# Recognition of N-(5'-phosphoribosyl)anthranilate isomerase by a minibinder

The target is a bacterial N-(5'-phosphoribosyl)anthranilate isomerase.

Target sequence: MRIENRIKTKIKICGLRRREDILAVNESGPDYCGFIIEFPKSFRSVTAEKVRELVKELSPEIQPVGVFVNASMELVTGLLNDGTLAAAQLHGQEDETYIRELKQLSDKPIIKAFSVKTAEDIEKAVQSPADYILLDQGSGGTGKTFDWSLIPEIERPFFLAGGIGALNMKQAIYEIRPYAVDLSSSVETEKWKDPKKIRQVVDIVRRI

Starting binder sequence: MESEEERLQRLAEMLADLYEEEVRKFREENGGEPSDEDEKRLFARALREHRKRMTPEDQKQLFDPLLERVIALLKRRNQ

A model of the two together, with the target as the first chain:
């Protein structure tokens, strides 16, 4: 029976903003960590200067991902090309022209996030020129999951985000089979990253 | 009235049947055995169909024991 073979799903811990968060991810060893950059509407946001400082202490085995919302091309390419970020996640209304231009200016992976409300939203996301797509909850940052029955079999790598935590992560991995799971608020206590919760979810992914 | 153990066994047998049907369809469509990656994909299809037969509460509470039960059941059937 081969279905119990270990699934190599990646895990991303997003919304890091302080040195203690770097120490927590260094200890548990997720595949990616995320920084929300220059987006003051988010309480998790950090400046470009701060992310450059934080990444210096990040374990080299962890890939730092910058999360941007309608940011200037100069900001994104600057952080990619100076070696601060391993990838860019575009979480705003960046269109295909923006994505194609960014690809001409950097060789690093681009993740494009899509808010999912309907199956049509996913059909459009699959056509994106980004290297990865990220499927997120469409009702606006509530920490809730969207209806996973909307997700067809997808023949390209995708991140699954929105309300994923220890209690539903095995189901997401076995049933939906994303390239990666992306977690933020579910590994926090009182809005700060909790090292014990991060270790718990990384351990779950590694033991599947 | 069905006990919780009887319900878990029934749900596991249903999932095993759904998976075996996916494998049968694969063999007919492709003329050969599924690879390891195919089997994972076929099992995910069976899970999606099986979820329609469960309440949201059962999905959350029973997923882990169901998964263990169905893997053991499929191993016995495949001998």
């Amino acid at each position: 029976m081969r279905i119990e073979n270990r699934i190599k799903t990646k895990i991303k811990i997003c919304g890091l903003r302080r040195r203690e968060d770097i120490l927590a991810v260094n200890e548990s060893g997720p595949d990616y960590c995320g920084f929300i950059i220059e987006f003051p509407k988010s309480f998790r946001s950090v400046t470009a200067e701060k992310v450059r400082e934080l990444v210096k202490e990040l374990s080299p085995e962890i890939q730092p991902v910058g999360v941007f919302v309608n940011a200037s091309m100069e900001l994104v390419t600057g952080l990619l090309n100076d070696g601060t970020l391993a990838a860019a996640q575009l979480h705003g209304q960046e269109d295909e022209t923006y994505i194609r231009e960014l690809k001409q200016l950097s060789d690093k992976p681009i993740i494009k996030a899509f808010s999912v409300k309907t199956a049509e939203d996913i059909e459009k996301a699959v056509q994106s020129p980004a290297d990865y797509i990220l499927l997120d909850q469409g009702s606006g940052g509530t920490g809730k999951t969207f209806d996973w029955s909307l997700i067809p079999e997808i023949e390209r790598p995708f991140f699954l985000a929105g309300g994923i935590g220890a209690l539903n992560m095995k189901q997401a991995i076995y049933e939906i089979r994303p390239y990666a799971v992306d977690l933020s608020s579910s590994v926090e206590t009182e809005k700060w990253k909790d090292p014990k919760k991060i270790r718990q979810v990384v351990d779950i992914v590694r033991r599947i | 009235m069905e006990s919780e153990e009887e319900r878990l066994q029934r749900l596991a047998e249903m999932l095993a049947d759904l998976y075996e049907e996916e494998v049968r369809k694969f063999r007919e469509e492709n003329g050969g055995e599924p690879s390891d990656e195919d089997e994972k994909r076929l099992f995910a299809r069976a899970l999606r169909e099986h979820r329609k037969r469960m309440t949201p509460e059962d999905q959350k509470q029973l997923f882990d024991p169901l998964l263990e039960r169905v893997i053991a059941l499929l191993k016995r059937r495949n001998q």

All structures and outcomes here are predicted rather than measured, and real binding may differ.

## 1. S35Y

Binder S35 lies in a loop and makes no lasting contact with the target. Carrying S35Y, the modelled complex appears less stable than the reference, here the starting design. The tyrosine finds no steady partner either, so contacts do not explain the loss.

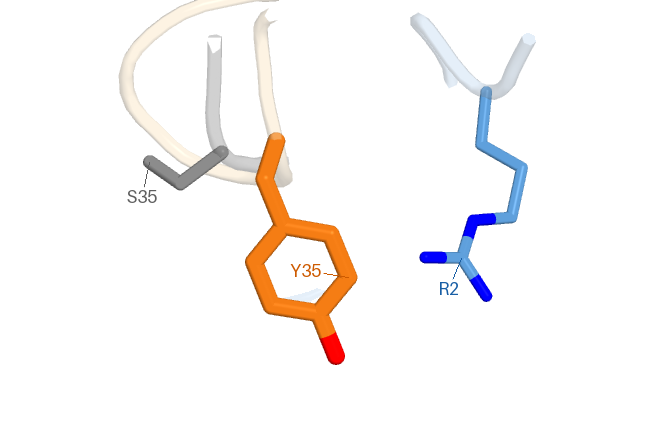
S35Y near target R2, with the old side chain gray, the new one orange and the target blue. These views use one predicted model apiece and draw its polar contacts as dashes; the text counts only contacts that most of the models share.

## 2. E39Y+F43Y

On binder helix 2, E39 rests against target R2, forming a salt bridge and a hydrogen bond to its backbone, while F43 touches target I3 and Y174. Per the model, E39Y+F43Y probably impairs recognition severely. No reliable binding arrangement remains. Added bulk at 39 or a buried hydroxyl at 43 could be responsible.

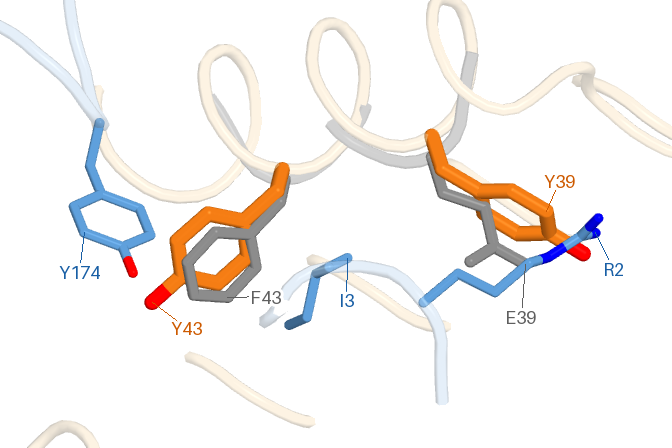
E39Y+F43Y laid onto the reference pose, with target R2, I3 and Y174.

## 3. A44L

Binder A44, on helix 2, sets its methyl group against target E175 and R177. In silico, A44L looks like a major downgrade. The model cannot place the binder with certainty, suggesting that leucine is too large for this spot.

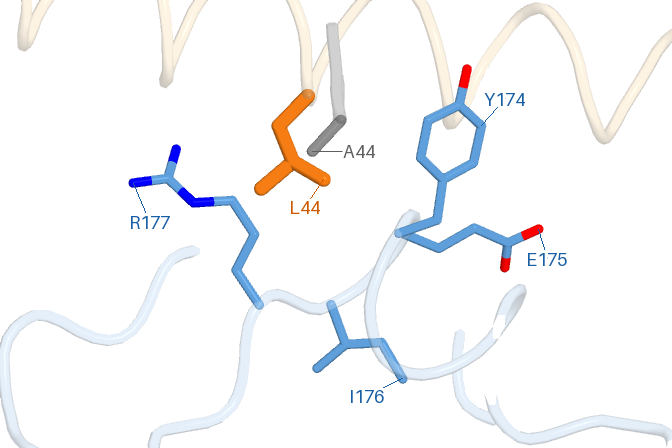
A44L beside target Y174, E175, I176 and R177.

## 4. D36W+A44Y

On binder helix 2, D36 forms a salt bridge with target R2 and a hydrogen bond with N5; A44 meets target E175 and R177. With D36W+A44Y, the predicted complex appears far less stable than the reference. Its geometry becomes uncertain. Crowding at 44 would agree with A44L, but losing the aspartate's polar contacts may also matter.

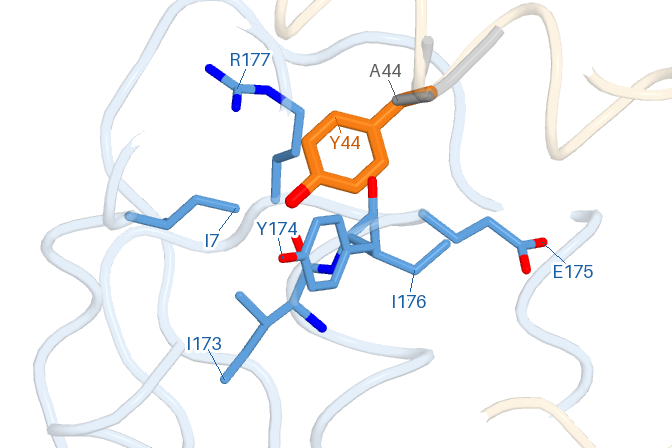
A44Y superimposed on the reference pose, with target I7 and I173 through R177.

## 5. E39Q

Binder E39 engages both the charge and the backbone of target R2. According to the model, E39Q probably leaves recognition intact, and the reference stays. Glutamine keeps only the backbone hydrogen bond, which suggests that the salt bridge is dispensable.

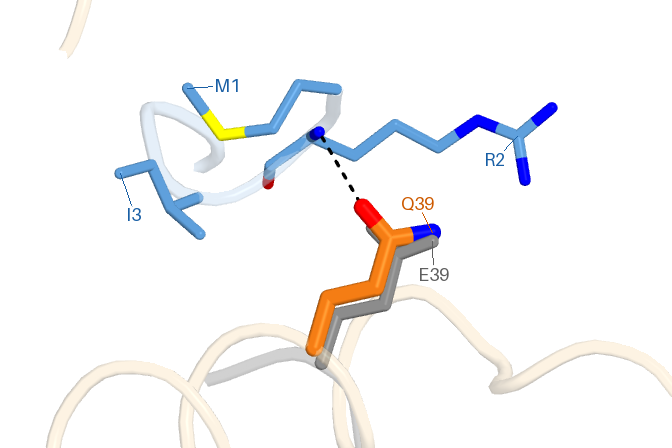
E39Q with target M1, R2 and I3.

## 6. R41F

Binder R41, on helix 2, lies against target E153. Checked computationally, R41F looks much worse than the reference. No clear binding mode emerges. A phenyl ring is presumably a poor replacement for a flexible, positive side chain beside a carboxylate.

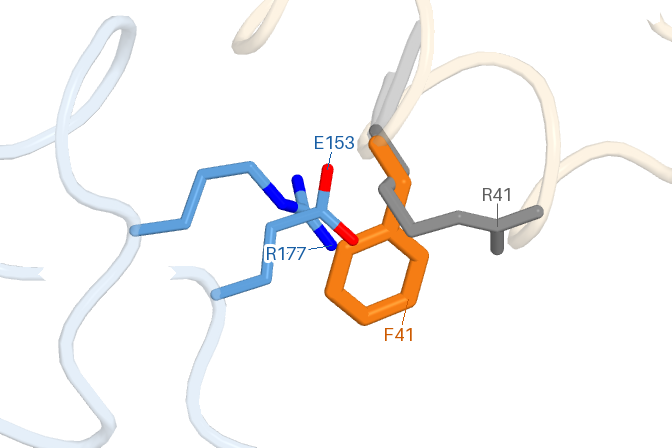
R41F laid onto the reference pose, near target E153 and R177.

## 7. A44E

This substitution puts an acid where binder A44 touches target E175 and R177. With A44E, the computed complex appears far less stable than the reference. The binder has no dependable placement. Repulsion from target E175 is possible, but limited room would also account for the leucine and tyrosine mutants.

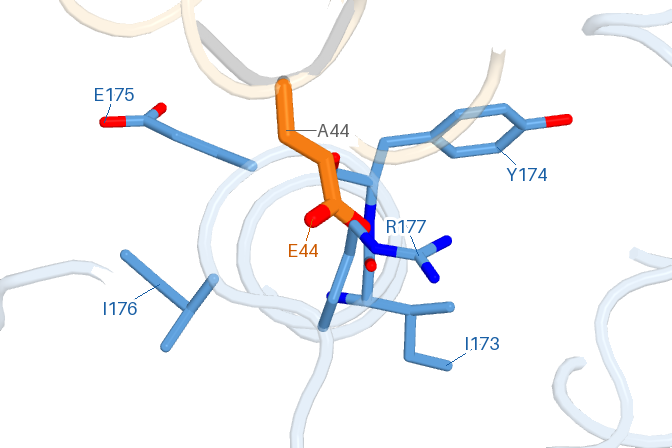
A44E overlaid on the reference pose, with target I173 through R177.

## 8. E37L

Binder E37, early in helix 2, forms a salt bridge with target R177. The model indicates that E37L probably harms recognition greatly. The docking becomes unreliable. Leucine cannot pair with arginine, so this salt bridge seems more important than the one at binder position 39.

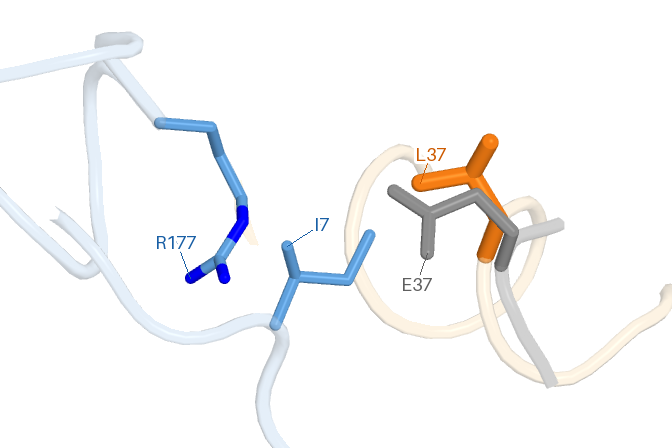
E37L near target I7 and R177.

## 9. F43D

The ring of binder F43 nestles against target I3 and Y174. By computation, F43D looks like a steep step down. The model no longer settles on a complex, plausibly because a short, charged side chain cannot cover this hydrophobic patch and is costly to bury.

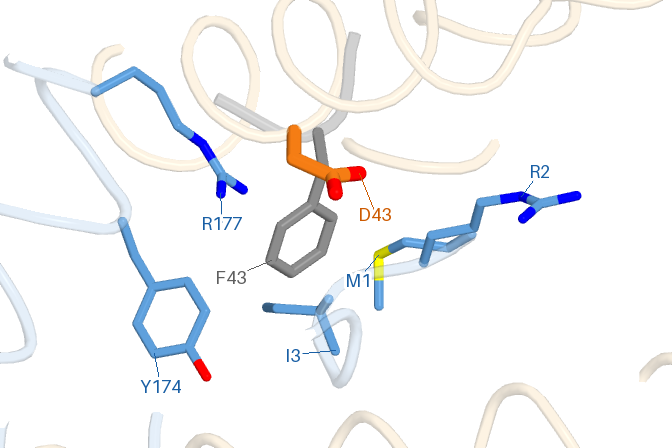
F43D with target M1, R2, I3, Y174 and R177.

## 10. E39R

This substitution reverses the charge of binder E39, a partner of target R2. Carrying E39R, the modelled complex appears about as stable as the reference, which is retained. Arginine still touches target R2, without the salt bridge or hydrogen bond. As with E39Q, charge here seems to matter little.

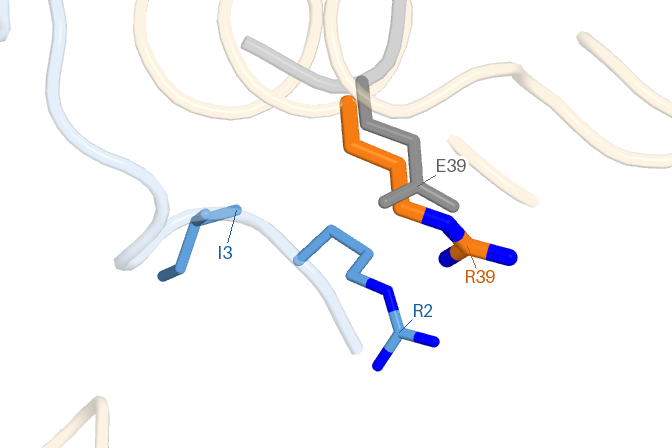
E39R beside target R2 and I3.

## 11. K60Q

Binder K60, on helix 3, has no persistent target contact. Per the model, K60Q probably enhances recognition, and this mutant becomes the reference. Glutamine only grazes target L167 and Q171. Elsewhere, binder Y19 gains contact with target M1, and binder K40 a hydrogen bond to the backbone of target R6, so the benefit may be indirect.

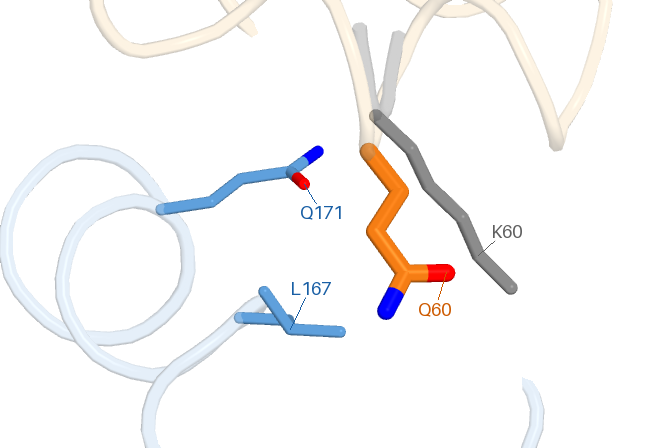
K60Q near target L167 and Q171.

## 12. L47R

Binder L47, on helix 2, leans on target Y174 and E175. In silico, L47R looks like a severe downgrade from the new reference. The binder's position becomes ill defined. Despite the nearby acid, the site probably needs a compact hydrophobic group against the tyrosine ring.

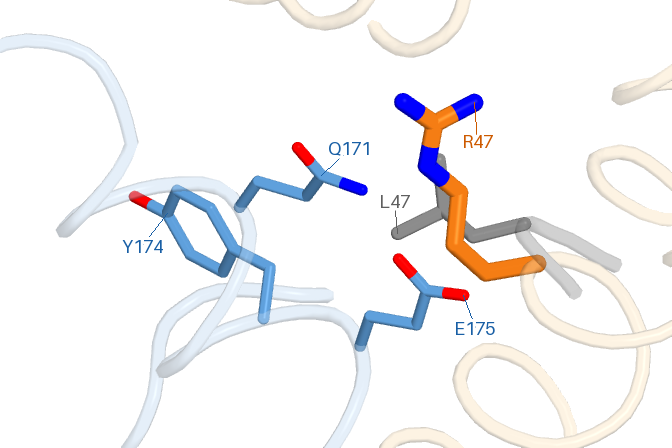
L47R with target Q171, Y174 and E175.

## 13. D58E

Binder D58, on helix 3, makes no steady contact with the target. With D58E, the predicted complex appears more stable than the reference, and the substitution is kept alongside K60Q. Glutamate gains no target contact to explain this. Its greater helix propensity may steady the binder's own fold.

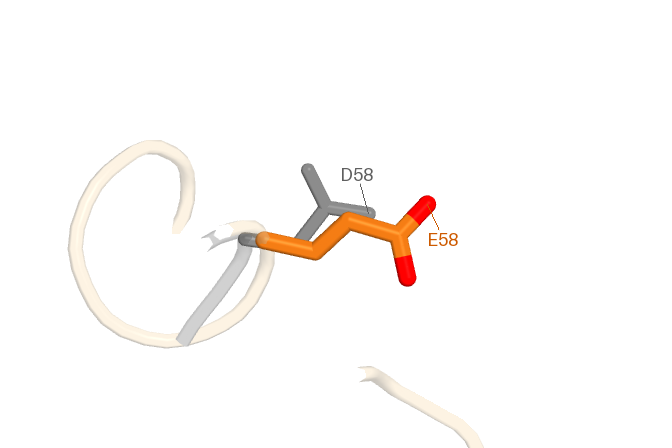
D58E, with no target residue close enough to draw.

## 14. K40Q+I71L

In the reference, binder K40 on helix 2 touches target N5 and I7 and hydrogen-bonds to the R6 backbone; binder I71 on helix 4 touches target M1 and E4. The model suggests that K40Q+I71L probably improves recognition, and both substitutions are carried forward.

Q40 now meets target I3 and hydrogen-bonds to the N5 backbone, while L71 lies against target I3 and E4. Binder P34 loses a backbone hydrogen bond and E39 a salt bridge, both to target R2, and binder R51 loses its packing against target E175. A closer fit around target I3 may outweigh these losses, though neither substitution can be credited alone.

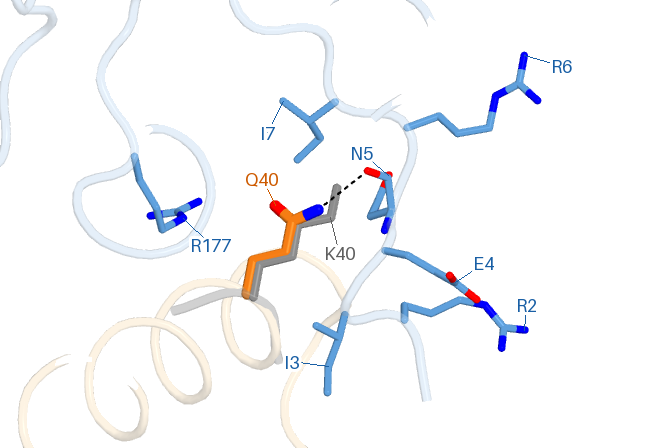
K40Q with target R2 through I7 and R177.

## 15. V70A+L71M

On binder helix 4, V70 has no regular target partner, and L71 touches target I3 and E4. Checked computationally, V70A+L71M looks like a downgrade. Methionine keeps both contacts and adds target Y174, but binder R45 loses its packing against target E153. That loss, or weaker packing within the binder around A70, might offset the added contact.

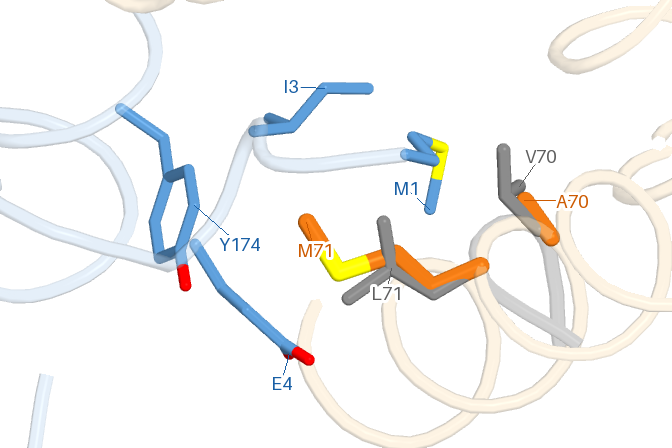
V70A+L71M with target M1, I3, E4 and Y174.

## 16. A12V

Binder A12, on helix 1, has no sustained target contact. Carrying A12V, the modelled complex appears less stable than the reference. Valine makes none either. Binder R51 regains packing against target E175, but binder R45 and F63 lose theirs against target E153 and Y174, respectively. The branched side chain may shift the binder's helices.

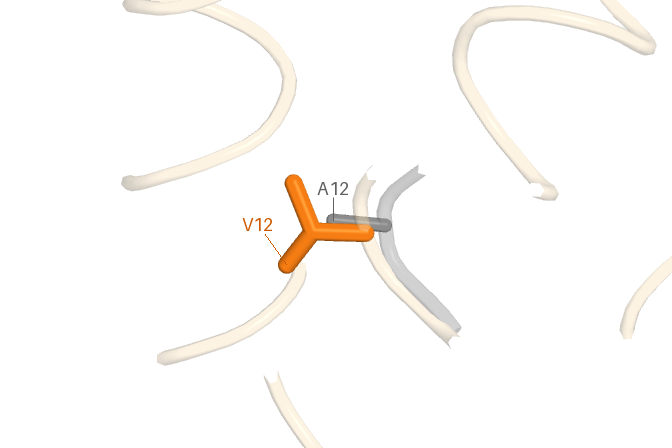
A12V, with no target residue within drawing range.

## 17. D64M

Binder D64, on helix 4, just brushes target K170. Per the model, D64M probably impairs recognition greatly. Methionine makes fuller contact with that lysine, while binder F63 parts from target Y174. The aspartate may offer a useful negative charge near the lysine, which added packing cannot replace.

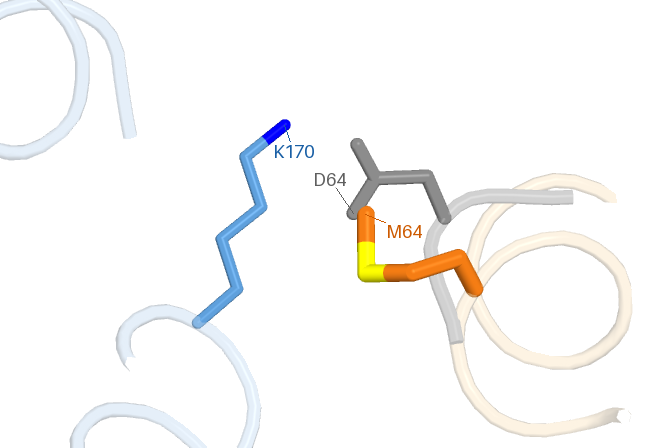
D64M beside target K170.

## 18. A12V+R45H

Binder A12 lacks a steady target partner, whereas R45, on helix 2, lies against target E153 in a salt bridge. In silico, A12V+R45H looks like a step down. Histidine makes only a hydrogen bond to that glutamate. Binder K75 gains a salt bridge to target E4, but binder Q40 loses its bond to the target N5 backbone, and F63 its contact with target Y174. Since A12V alone is also unfavorable, the part played by R45H is unclear.

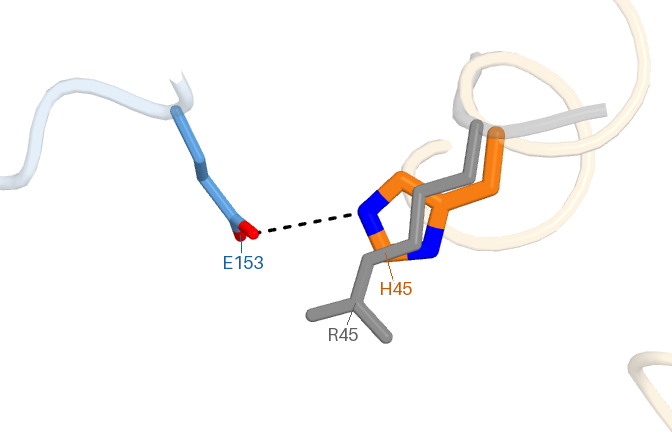
R45H beside target E153.

## What the target wants from a binder

The best design is mutant 14, carrying K40Q+D58E+K60Q+I71L. It is predicted to be far better than the start, with a confidently modelled interface.

Final binder sequence: MESEEERLQRLAEMLADLYEEEVRKFREENGGEPSDEDEQRLFARALREHRKRMTPEEQQQLFDPLLERVLALLKRRNQ

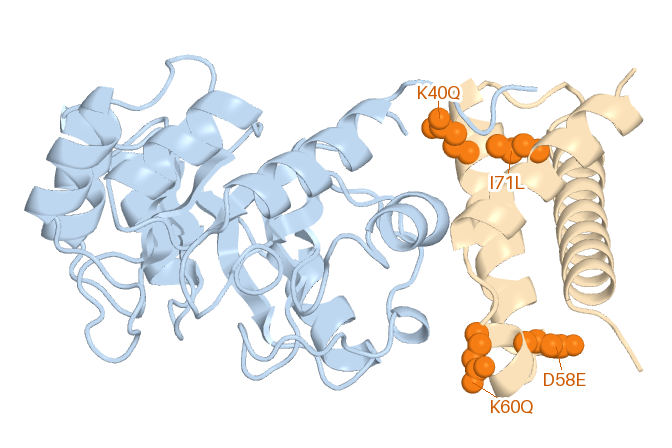
The final complex, with the target pale blue, the binder pale orange and side chains that differ from the start as orange spheres.

The predictions favor an interface carried by binder helix 2 and supported by helix 4. At its center, they favor hydrophobic F43 and L47 against target Y174, and a small residue at 44. Binder Y19, F63, L67, L71 and L74 extend the nonpolar cover over target M1, I3 and Y174.

Around this core, they favor complementary charges: binder E37 for target R177, binder R41 and probably R45 for target E153, and binder D64 near target K170. Binder D36, R48 and R51 also make polar contacts, but none is tested alone. Binder position 39 accepts glutamate, glutamine or arginine. Q40 and L71 are favored as a pair, and E58 and Q60 help with little or no target contact.

The predictions argue against bulk at binder position 44, charge at 43 or 47, valine at 12, and nonpolar replacements at 37, 41 or 64.